# Side-chain substitutions in a minibinder for 3-ketoacyl-ACP reductase

The target is 3-ketoacyl-ACP reductase from Bacillales.

Target sequence: MNLELKEKVVVVTGASKGIGKATAKKFAAEEAHVIITYDKDQKTALRTAEEIQAQGYSCQAVRLNLGNSESIRNAVTFIGKEFGGIDVLVNNAVFWGSAEPKFEPFEHTLTDNWYSVIDLNLKGTYLVTKAVLPYMRNREWGRLVHVSSNLAEDGMPGGTSYTASKSALFGFSKSLSLELAAQSIFSNVVMPGFTLTESNSSVFPQDMLKKHAESIPAKRLGTPDDAANLIVYLGSKANSFVTGEAVRVTGGK

Starting binder: SEQEILIKFLKQMLELAKDDPEIKKEIEEMIERAKKTKGIDSAEMISFLRQYYFPELIEKARR

Computed backbone of the complex, before any changes:
């Protein structure tokens, strides 16, 4: 299967680590020009870009703060101007919210904290997509891939703002797919489950991780590569007819 | 910091686990490992722990 990604311009938001990093590496290995974004951790973003460059592939790191509309416009304008367009946008950056380890009833949620999750995840995704779209329309081909979560369907106690922001991506993506499909611009949602990373594998007890793996029909934990494989396919020309869909990547859980 | 957020949550869980020495020990070990770990996403990790590791402990505390 030929992904036909050579020379495509691919933006992956929040891609210093985890699913975003795995996604950036896979696009770059297909000879795309990859731009990863970061907000605060420049050092990790530069290290990721350098790893990809060391393999002979194209990658740049660009600062983009999802909470700041001027930062979004400046980052996207720089990328669009530097590369002459944007072919693929992966909306991967996420903000889970400020520090809410809560057993409190929903009615005790802090209003500003609740809305900050909406602002960073949903409004930020909207603003990035809005800024990118003119650069994608000029190419008359494009792919939008929005990284949601299995929690958007399954729910999470104490997570109403997060799950609301992630479930909103279903309607957001569907409406975009209907507006843009005639121009060969497709929009889809990917819904990972628990994804084993270096940081969570370092903190969590190993028997807890094993027990969770046994609860998954595929009998193993998901990895960043599992989600990235689908993201790259949906973001490629090999995806010839999938648009407006939301797909779980959970090993059957 | 993300570290401090996760550790604060784990200390809250430690209080709920005061009557279960095995769970208490596991939480104490998680706290020590969290102090040494970079790249923590506290909300993601807290959401997983609440959903899959601590649901019984939290349920008992509501009684």
């Amino acid at each position: 299967m030929n992904l036909e990604l050579k020379e495509k311009v691919v933006v992956v938001t929040g891609a210093s680590k985890g699913i975003g990093k795995a996604t950036a590496k896979k696009f770059a290995a297909e000879e795309a020009h990859v731009i990863i974004t970061y907000d605060k951790d420049q050092k990790t973003a530069l290290r990721t870009a350098e790893e990809i460059q060391a393999q002979g592939y194209s990658c740049q790191a660009v600062r983009l703060n999802l909470g700041n509309s001027e930062s979004i416009r400046n980052a996207v304008t720089f990328i669009g101007k530097e590369f002459g367009g944007i072919d693929v946008l992966v909306n991967n950056a996420v903000f889970w919210g400020s520090a809410e380890p809560k057993f409190e009833p929903f009615e005790h949620t802090l209003t500003d904290n609740w809305y900050s999750v909406i602002d960073l995840n949903l409004k930020g995704t909207y603003l990035v997509t809005k800024a990118v779209l003119p650069y994608m329309r000029n190419r008359e081909w494009g792919r939008l891939v929005h990284v949601s979560s299995n929690l958007a369907e399954d729910g999470m106690p104490g997570g109403t703002s997060y799950t609301a922001s992630k479930s909103a991506l279903f309607g957001f993506s569907k409406s975009l797919s209907l507006e843009l499909a005639a121009q060969s611009i497709f929009s889809n949602v990917v819904m990972p489950g628990f994804t084993l990373t270096e940081s969570n594998s370092s903190v969590f007890p190993q028997d807890m991780l094993k027990k969770h793996a046994e609860s998954i029909p595929a009998k193993r934990l998901g990895t960043p590569d599992d989600a990235a494989n689908l993201i790259v396919y949906l973001g490629s020309k090999a995806n010839s007819f999938v648009t407006g869909e939301a797909v779980r990547v959970t090993g059957g859980k | 910091s993300e570290q401090e957020i996760l550790i604060k949550f784990l200390k809250q869980m430690l209080e709920l686990a005061k009557d279960d020495p095995e769970i208490k020990k596991e939480i104490e070990e998680m706290i020590e490992r969290a102090k040494k770990t970079k790249g923590i996403d506290s909300a993601e990790m807290i959401s997983f722990l609440r959903q899959y590791y601590f649901p019984e402990l939290i349920e008992k505390a509501r009684r």

All structures and binding outcomes here are computational predictions, and none has been measured.

## Trial 1: methionine 30 to isoleucine, isoleucine 40 to threonine, arginine 50 to glutamate

Computed binding goes down sharply, and the starting design remains the running best. In the binder's third helix, Arg50 donates a hydrogen bond to the backbone of target Lys102; glutamate cannot, and merely rests against that residue. Ile30, in the second helix, trades target Val203 for Met208, while loop residue 40 stays marginal. The lost bond is a plausible cause, but no substitution is isolated.

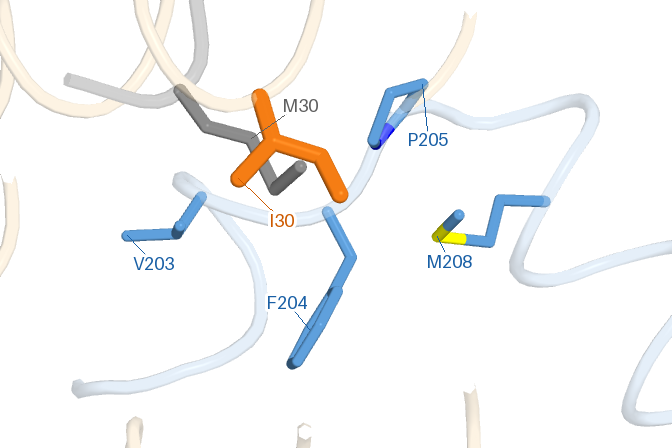
Methionine 30 to isoleucine near target Val203, Phe204, Pro205 and Met208, with the old side chain gray, the new orange and target residues blue. Only one of the repeated predictions is pictured each time, with dashes for its possible hydrogen bonds; the description keeps to bonds found in a majority of the models.

## Trial 2: glutamate 44 to aspartate, methionine 45 to alanine, serine 47 to proline

With these third-helix substitutions, predicted affinity rises, and all three enter the running best. Pro47 keeps serine's contacts with target Trp96 and Met156 and adds Tyr162, so its nonpolar ring may suit this hydrophobic patch. Ala45 retains target Phe204 but gives up Asn200 and Val203, and Asp44 only grazes the surface. The credit belongs to the set.

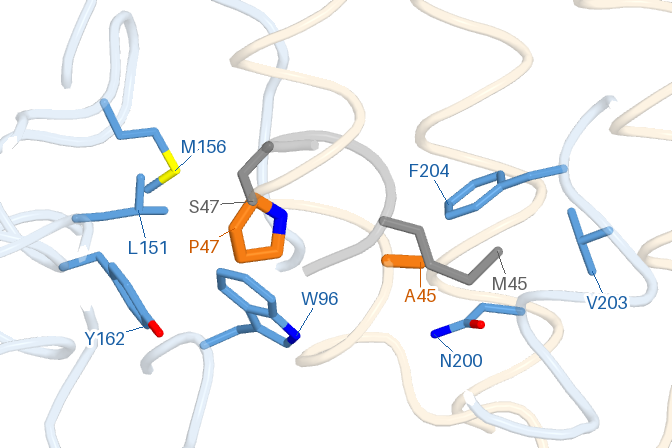
Serine 47 to proline and methionine 45 to alanine, with target Trp96, Met156, Tyr162 and Phe204.

## Trial 3: leucine 49 to phenylalanine

Predicted affinity falls steeply, so Leu49 stays. Both side chains meet target Phe204 from the third helix, but the binder's Met30 now loses that residue, and its Arg33 loses a hydrogen bond to the backbone of target Val203. The larger ring may displace its neighbors, at a cost that new hydrogen bonds around the binder's loop do not repay.

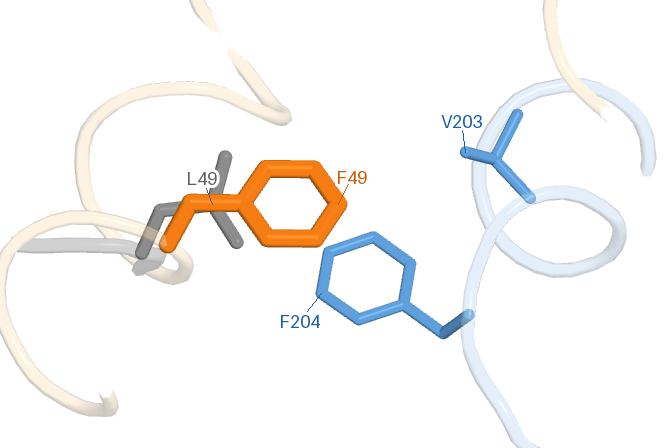
Leucine 49 to phenylalanine beside target Val203 and Phe204.

## Trial 4: methionine 30 to isoleucine

Computed binding goes up, and Ile30 joins the running best. It gives up target Val203 but keeps Phe204, Pro205 and Met208, while the binder's Ile40 picks up Val203. A stiffer, branched side chain may fit this nonpolar surface better. The loss in trial 1 therefore probably reflects the accompanying substitutions or the earlier background.

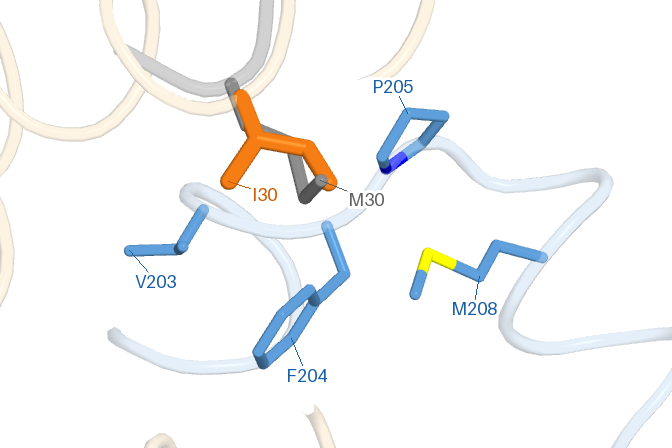
Methionine 30 to isoleucine among target Val203, Phe204, Pro205 and Met208.

## Trial 5: phenylalanine 9 to glutamine, isoleucine 40 to histidine, arginine 50 to tryptophan

The result is a large fall in predicted affinity, and the set is dropped. In the first helix, Phe9 covers target Pro101, Lys102 and Phe103, whereas glutamine offers just a backbone hydrogen bond to Pro101. Trp50 reaches target Phe103 but forfeits arginine's bond to Lys102, and His40 loses the bond to target Lys17. Any of these losses could matter.

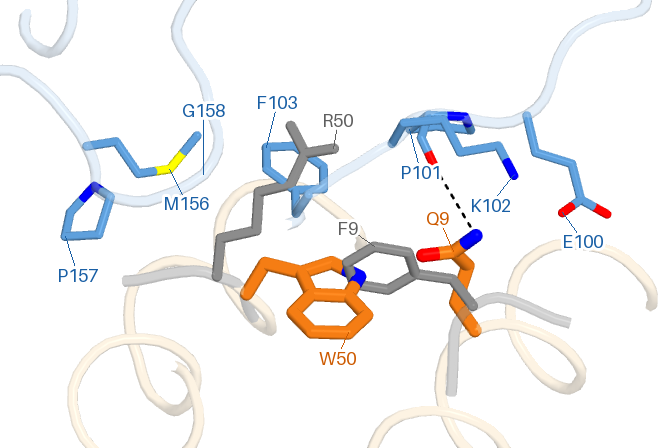
Arginine 50 to tryptophan and phenylalanine 9 to glutamine, with target Pro101, Lys102, Phe103 and Met156.

## Trial 6: leucine 6 to isoleucine

Computed binding goes down, and leucine is retained. From the first helix, Leu6 reaches target Val203, while isoleucine finds no lasting partner. The two are equally large, so branching nearer the backbone probably leaves the side chain the wrong shape for this contact.

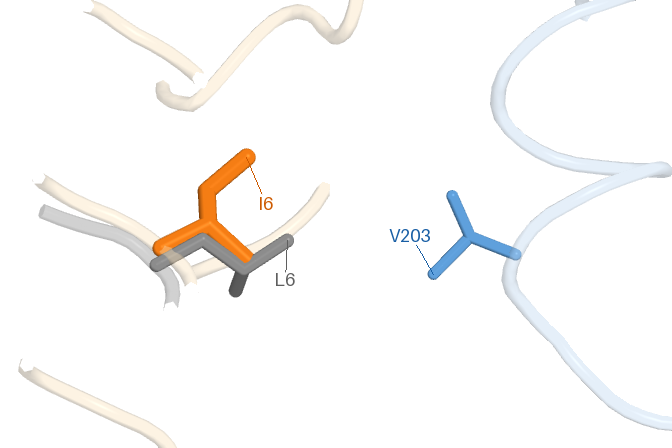
Leucine 6 to isoleucine near target Val203.

## Trial 7: aspartate 44 to glutamate

Predicted affinity is essentially unchanged, and Asp44 stays. Aspartate brushes target Phe194, Thr197 and Asn200, while the longer glutamate forms a hydrogen bond to the backbone of Thr195. The bond brings no evident benefit, perhaps because it replaces bonds to water.

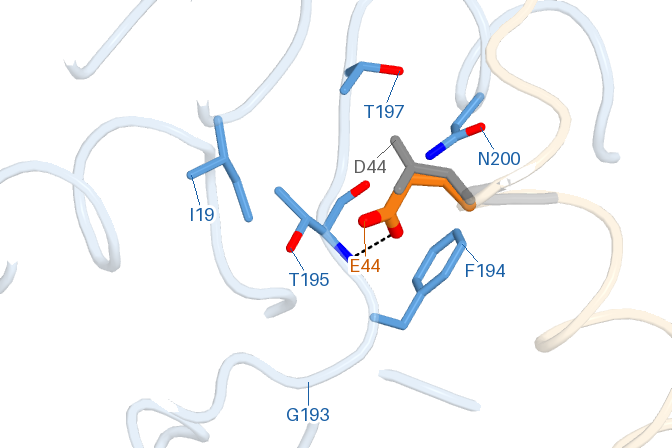
Aspartate 44 to glutamate near target Phe194, Thr195, Thr197 and Asn200.

## Trial 8: tyrosine 52 to phenylalanine

Computed binding holds level, leaving the running best as it is. Either ring lies against target Met208 from the third helix, and phenylalanine also touches Lys211. The tyrosine hydroxyl appears dispensable.

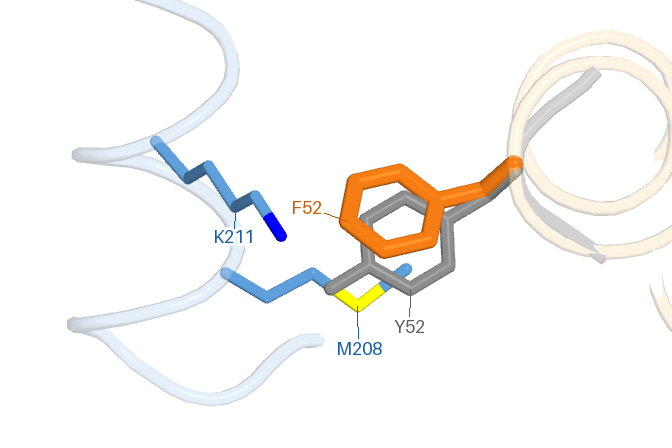
Tyrosine 52 to phenylalanine beside target Met208 and Lys211.

## Trial 9: isoleucine 40 to tyrosine

This loop substitution lowers predicted affinity and is discarded. Tyrosine keeps the backbone hydrogen bond to target Lys17 and the contact with Val203, and adds Ser199. However, the binder's Ile46 loses target Trp96, suggesting that the bulky ring shifts the adjoining helix.

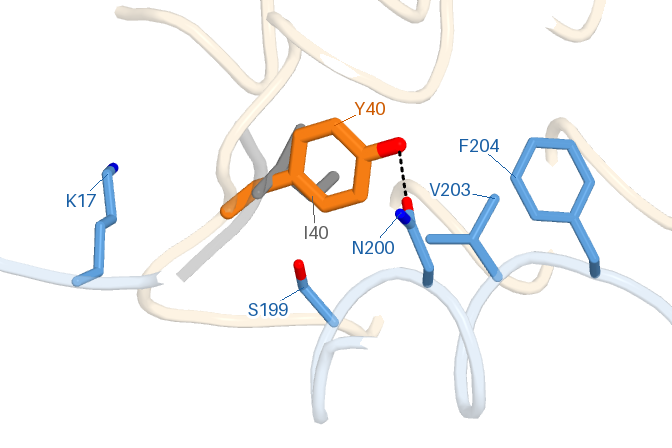
Isoleucine 40 to tyrosine, with target Lys17, Ser199 and Val203.

## Trial 10: proline 47 to phenylalanine, leucine 49 to phenylalanine, arginine 50 to asparagine

Computed binding goes down, and none is kept. Phe47 touches a broader patch than proline, including target Pro101, Phe103 and Leu151, but leaves Met156. The short Asn50 loses arginine's bond to the backbone of target Lys102, and the binder's Lys8 loses its salt bridge to target Glu100. Phe49, still against target Phe204, is already unfavorable alone, so the other two cannot be judged.

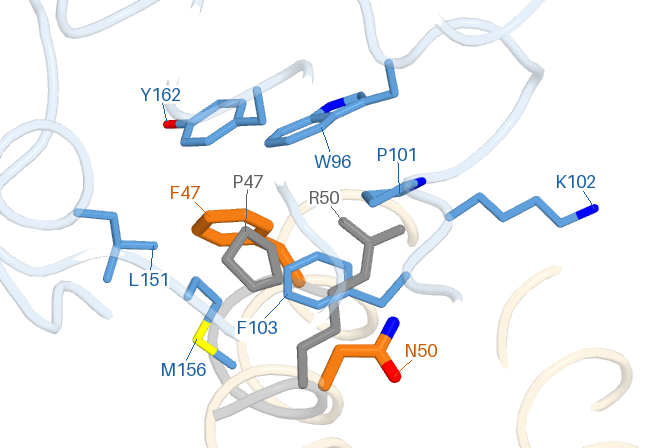
Proline 47 to phenylalanine and arginine 50 to asparagine, with target Trp96, Lys102, Phe103 and Met156.

## Trial 11: phenylalanine 54 to tyrosine

Predicted affinity stays about the same, and Phe54 remains. This third-helix ring meets target Phe103, Pro157 and Gly158, of which tyrosine keeps only Pro157. A new hydrogen bond from the binder's Asp44 to the backbone of target Thr195 may compensate, or the differences may simply matter little.

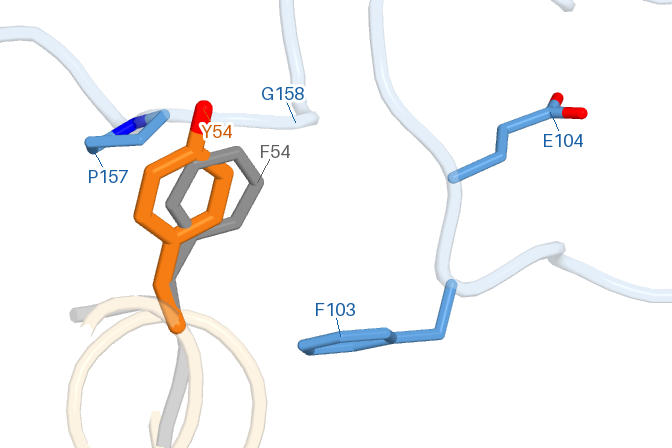
Phenylalanine 54 to tyrosine near target Phe103, Pro157 and Gly158.

## Trial 12: tyrosine 52 to lysine

Computed binding goes up, and Lys52 is carried into the running best. Lysine preserves the contact with target Met208, presumably through its hydrocarbon stem, so a ring seems unnecessary. Elsewhere, the binder's Ile5 gains target Glu100, while its Ile30 and Tyr53 lose Pro205 and Met208 respectively. These contacts do not explain the gain.

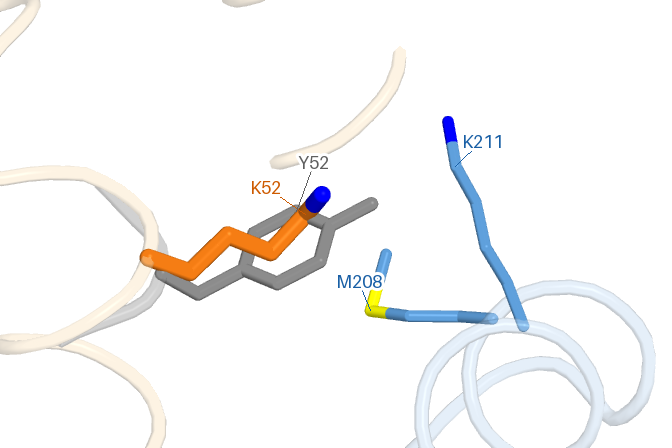
Tyrosine 52 to lysine beside target Met208 and Lys211.

## Trial 13: phenylalanine 54 to tyrosine

With Lys52 present, this substitution again leaves predicted affinity about level and is not adopted. Tyrosine keeps target Phe103, Pro157 and Gly158, while the contact with Glu104 passes to the binder's Ile58. The site appears indifferent to the hydroxyl.

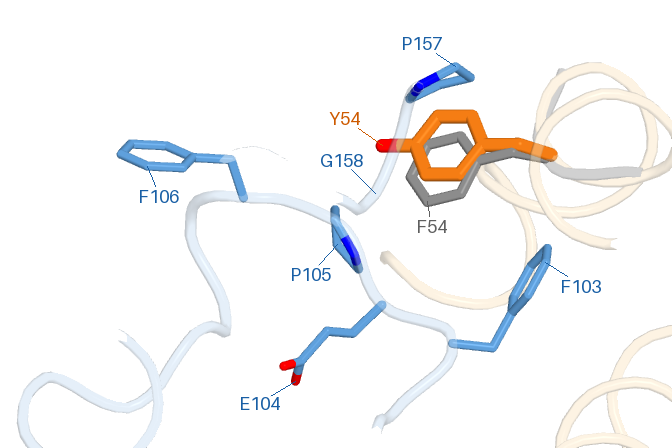
Phenylalanine 54 to tyrosine among target Phe103, Glu104, Pro157 and Gly158.

## Trial 14: arginine 33 to methionine, proline 47 to valine, glutamine 51 to asparagine

Predicted affinity falls, so the running best stands. In the second helix, Met33 preserves arginine's contacts with target Val203, Phe204 and Pro205 but cannot supply its hydrogen bond to the backbone of Ser202. Val47 exchanges target Trp96 for Tyr162, and the shorter Asn51 only skims target Leu151 and Met156, which glutamine meets firmly. Each could contribute.

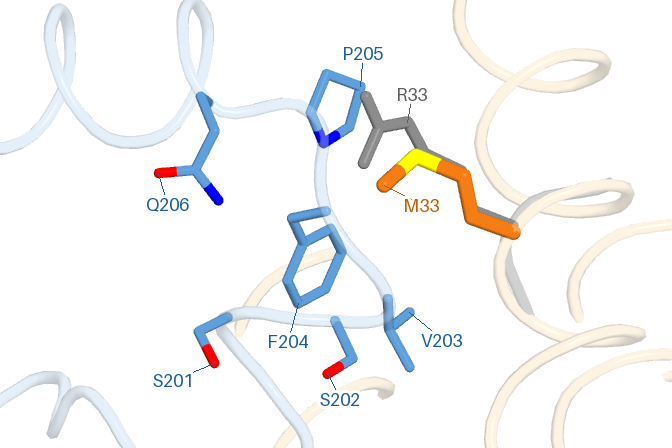
Arginine 33 to methionine, with target Ser202, Val203, Phe204 and Pro205.

## Trial 15: aspartate 44 to glutamate, phenylalanine 48 to isoleucine, arginine 50 to glutamine

Together these send computed binding down, and they are set aside. From the third helix, Phe48 spans target Phe194, Phe204, Met208 and His212; isoleucine reaches only the two phenylalanines. Gln50 keeps the bond to the backbone of target Gly158 but loses the one to Lys102. Glu44, which bonds to target Thr197, is neutral alone in trial 7, making the other two likelier causes.

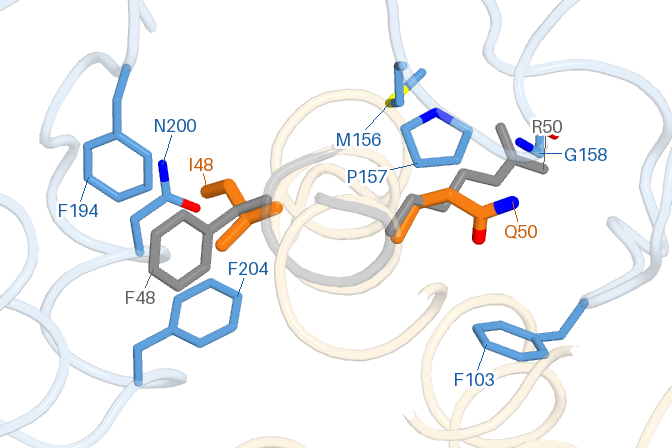
Arginine 50 to glutamine and phenylalanine 48 to isoleucine, with target Met156, Gly158, Phe194 and Phe204.

## Trial 16: leucine 6 to isoleucine, leucine 16 to glycine, alanine 34 to histidine

Computed binding goes down markedly, and the set is rejected. Ile6 again loses target Val203. Gly16 removes a contact with target Phe103 and may also loosen the first helix. In the second helix, His34 presses closer to Val203 than alanine does, possibly crowding the binder's Arg33 and Thr37, which both lose their hold on target Ser202.

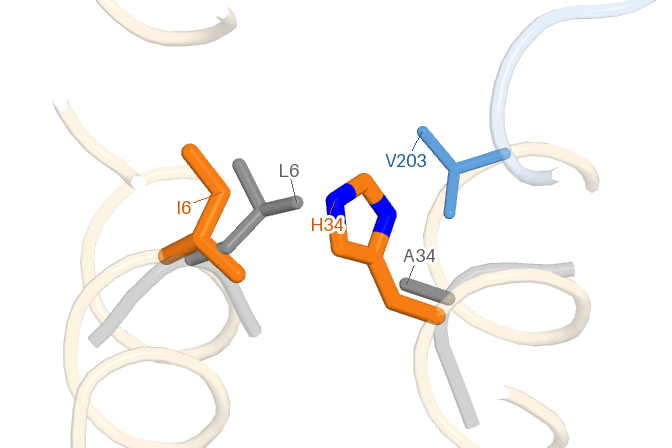
Alanine 34 to histidine and leucine 6 to isoleucine around target Val203.

## Trial 17: proline 47 to asparagine, leucine 49 to phenylalanine, arginine 62 to tyrosine

A fall in predicted affinity follows, and the running best is unchanged. Asn47 leaves target Trp96 and sets a polar amide among Leu151, Met156 and Tyr162. Near the binder's C-terminus, Tyr62 gains target His108 but sacrifices arginine's salt bridge to Glu107. Phe49 again coincides with binder residue 30 losing target Phe204, and could account for the decline itself.

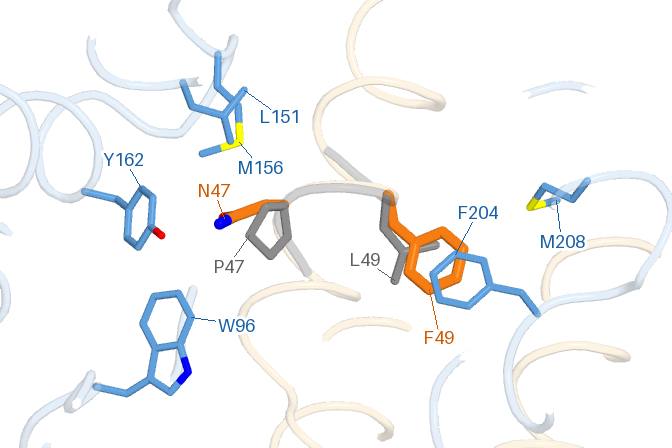
Proline 47 to asparagine and leucine 49 to phenylalanine, with target Trp96, Met156, Tyr162 and Phe204.

## Trial 18: isoleucine 5 to valine

Computed binding shows no clear change, and Ile5 stays. The smaller valine keeps target Pro101 but loses Glu100, suggesting that this first-helix contact with the glutamate contributes little.

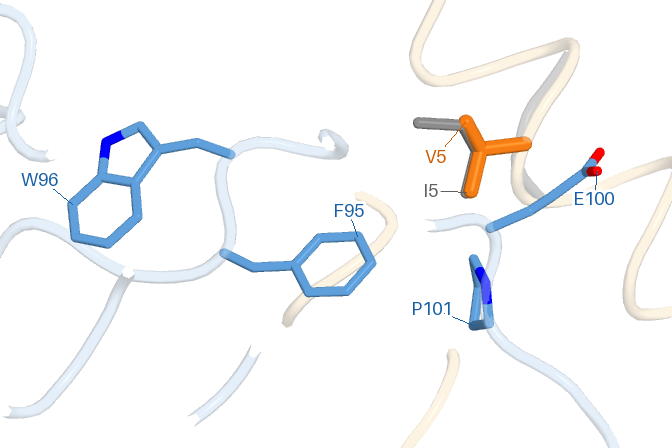
Isoleucine 5 to valine near target Glu100 and Pro101.

## The resulting design

The best design overall comes from trial 12 and carries Ile30, Asp44, Ala45, Pro47 and Lys52. Its predicted affinity is far above that of the start, and its interface is modelled with confidence.

Final binder: SEQEILIKFLKQMLELAKDDPEIKKEIEEIIERAKKTKGIDSADAIPFLRQKYFPELIEKARR

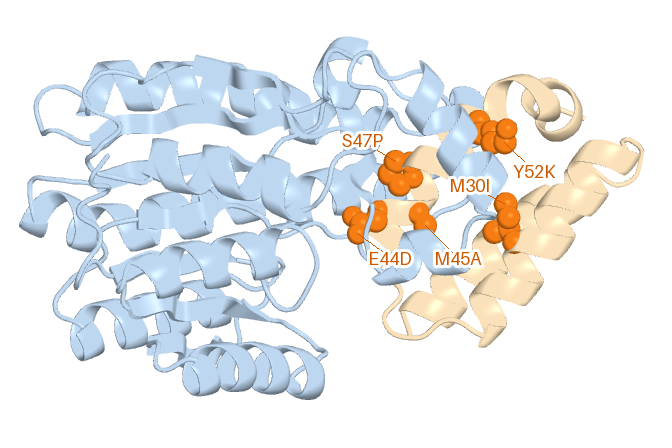
The final complex, with the target pale blue, the binder pale orange and side chains differing from the start as orange spheres.

## What this target wants from a binder

The predictions favor closely fitted nonpolar side chains over the target's stretch from Val203 to Met208. Single substitutions support the binder's Leu6, Ile30, Ile40 and Leu49 here, and argue against isoleucine at 6, tyrosine at 40 and phenylalanine at 49. The binder's Phe48 extends this patch to target Phe194 and His212, its Pro47 meets Trp96 and Met156, and its Phe9 and Leu16 cover Phe103, although these are tested only in combination.

Combined trials also favor keeping the binder's long polar side chains: Arg33 and Arg50 for hydrogen bonds to the target's backbone, Gln51 for its reach to Leu151 and Met156, and Arg62 for the salt bridge to Glu107. Every set that replaces Arg50 lowers computed binding. Lysine is preferred to tyrosine at binder position 52, while positions 5, 44 and 54 tolerate the conservative changes tried. Above all, the predictions discourage adding bulk for a new contact when it costs a neighbor an existing one.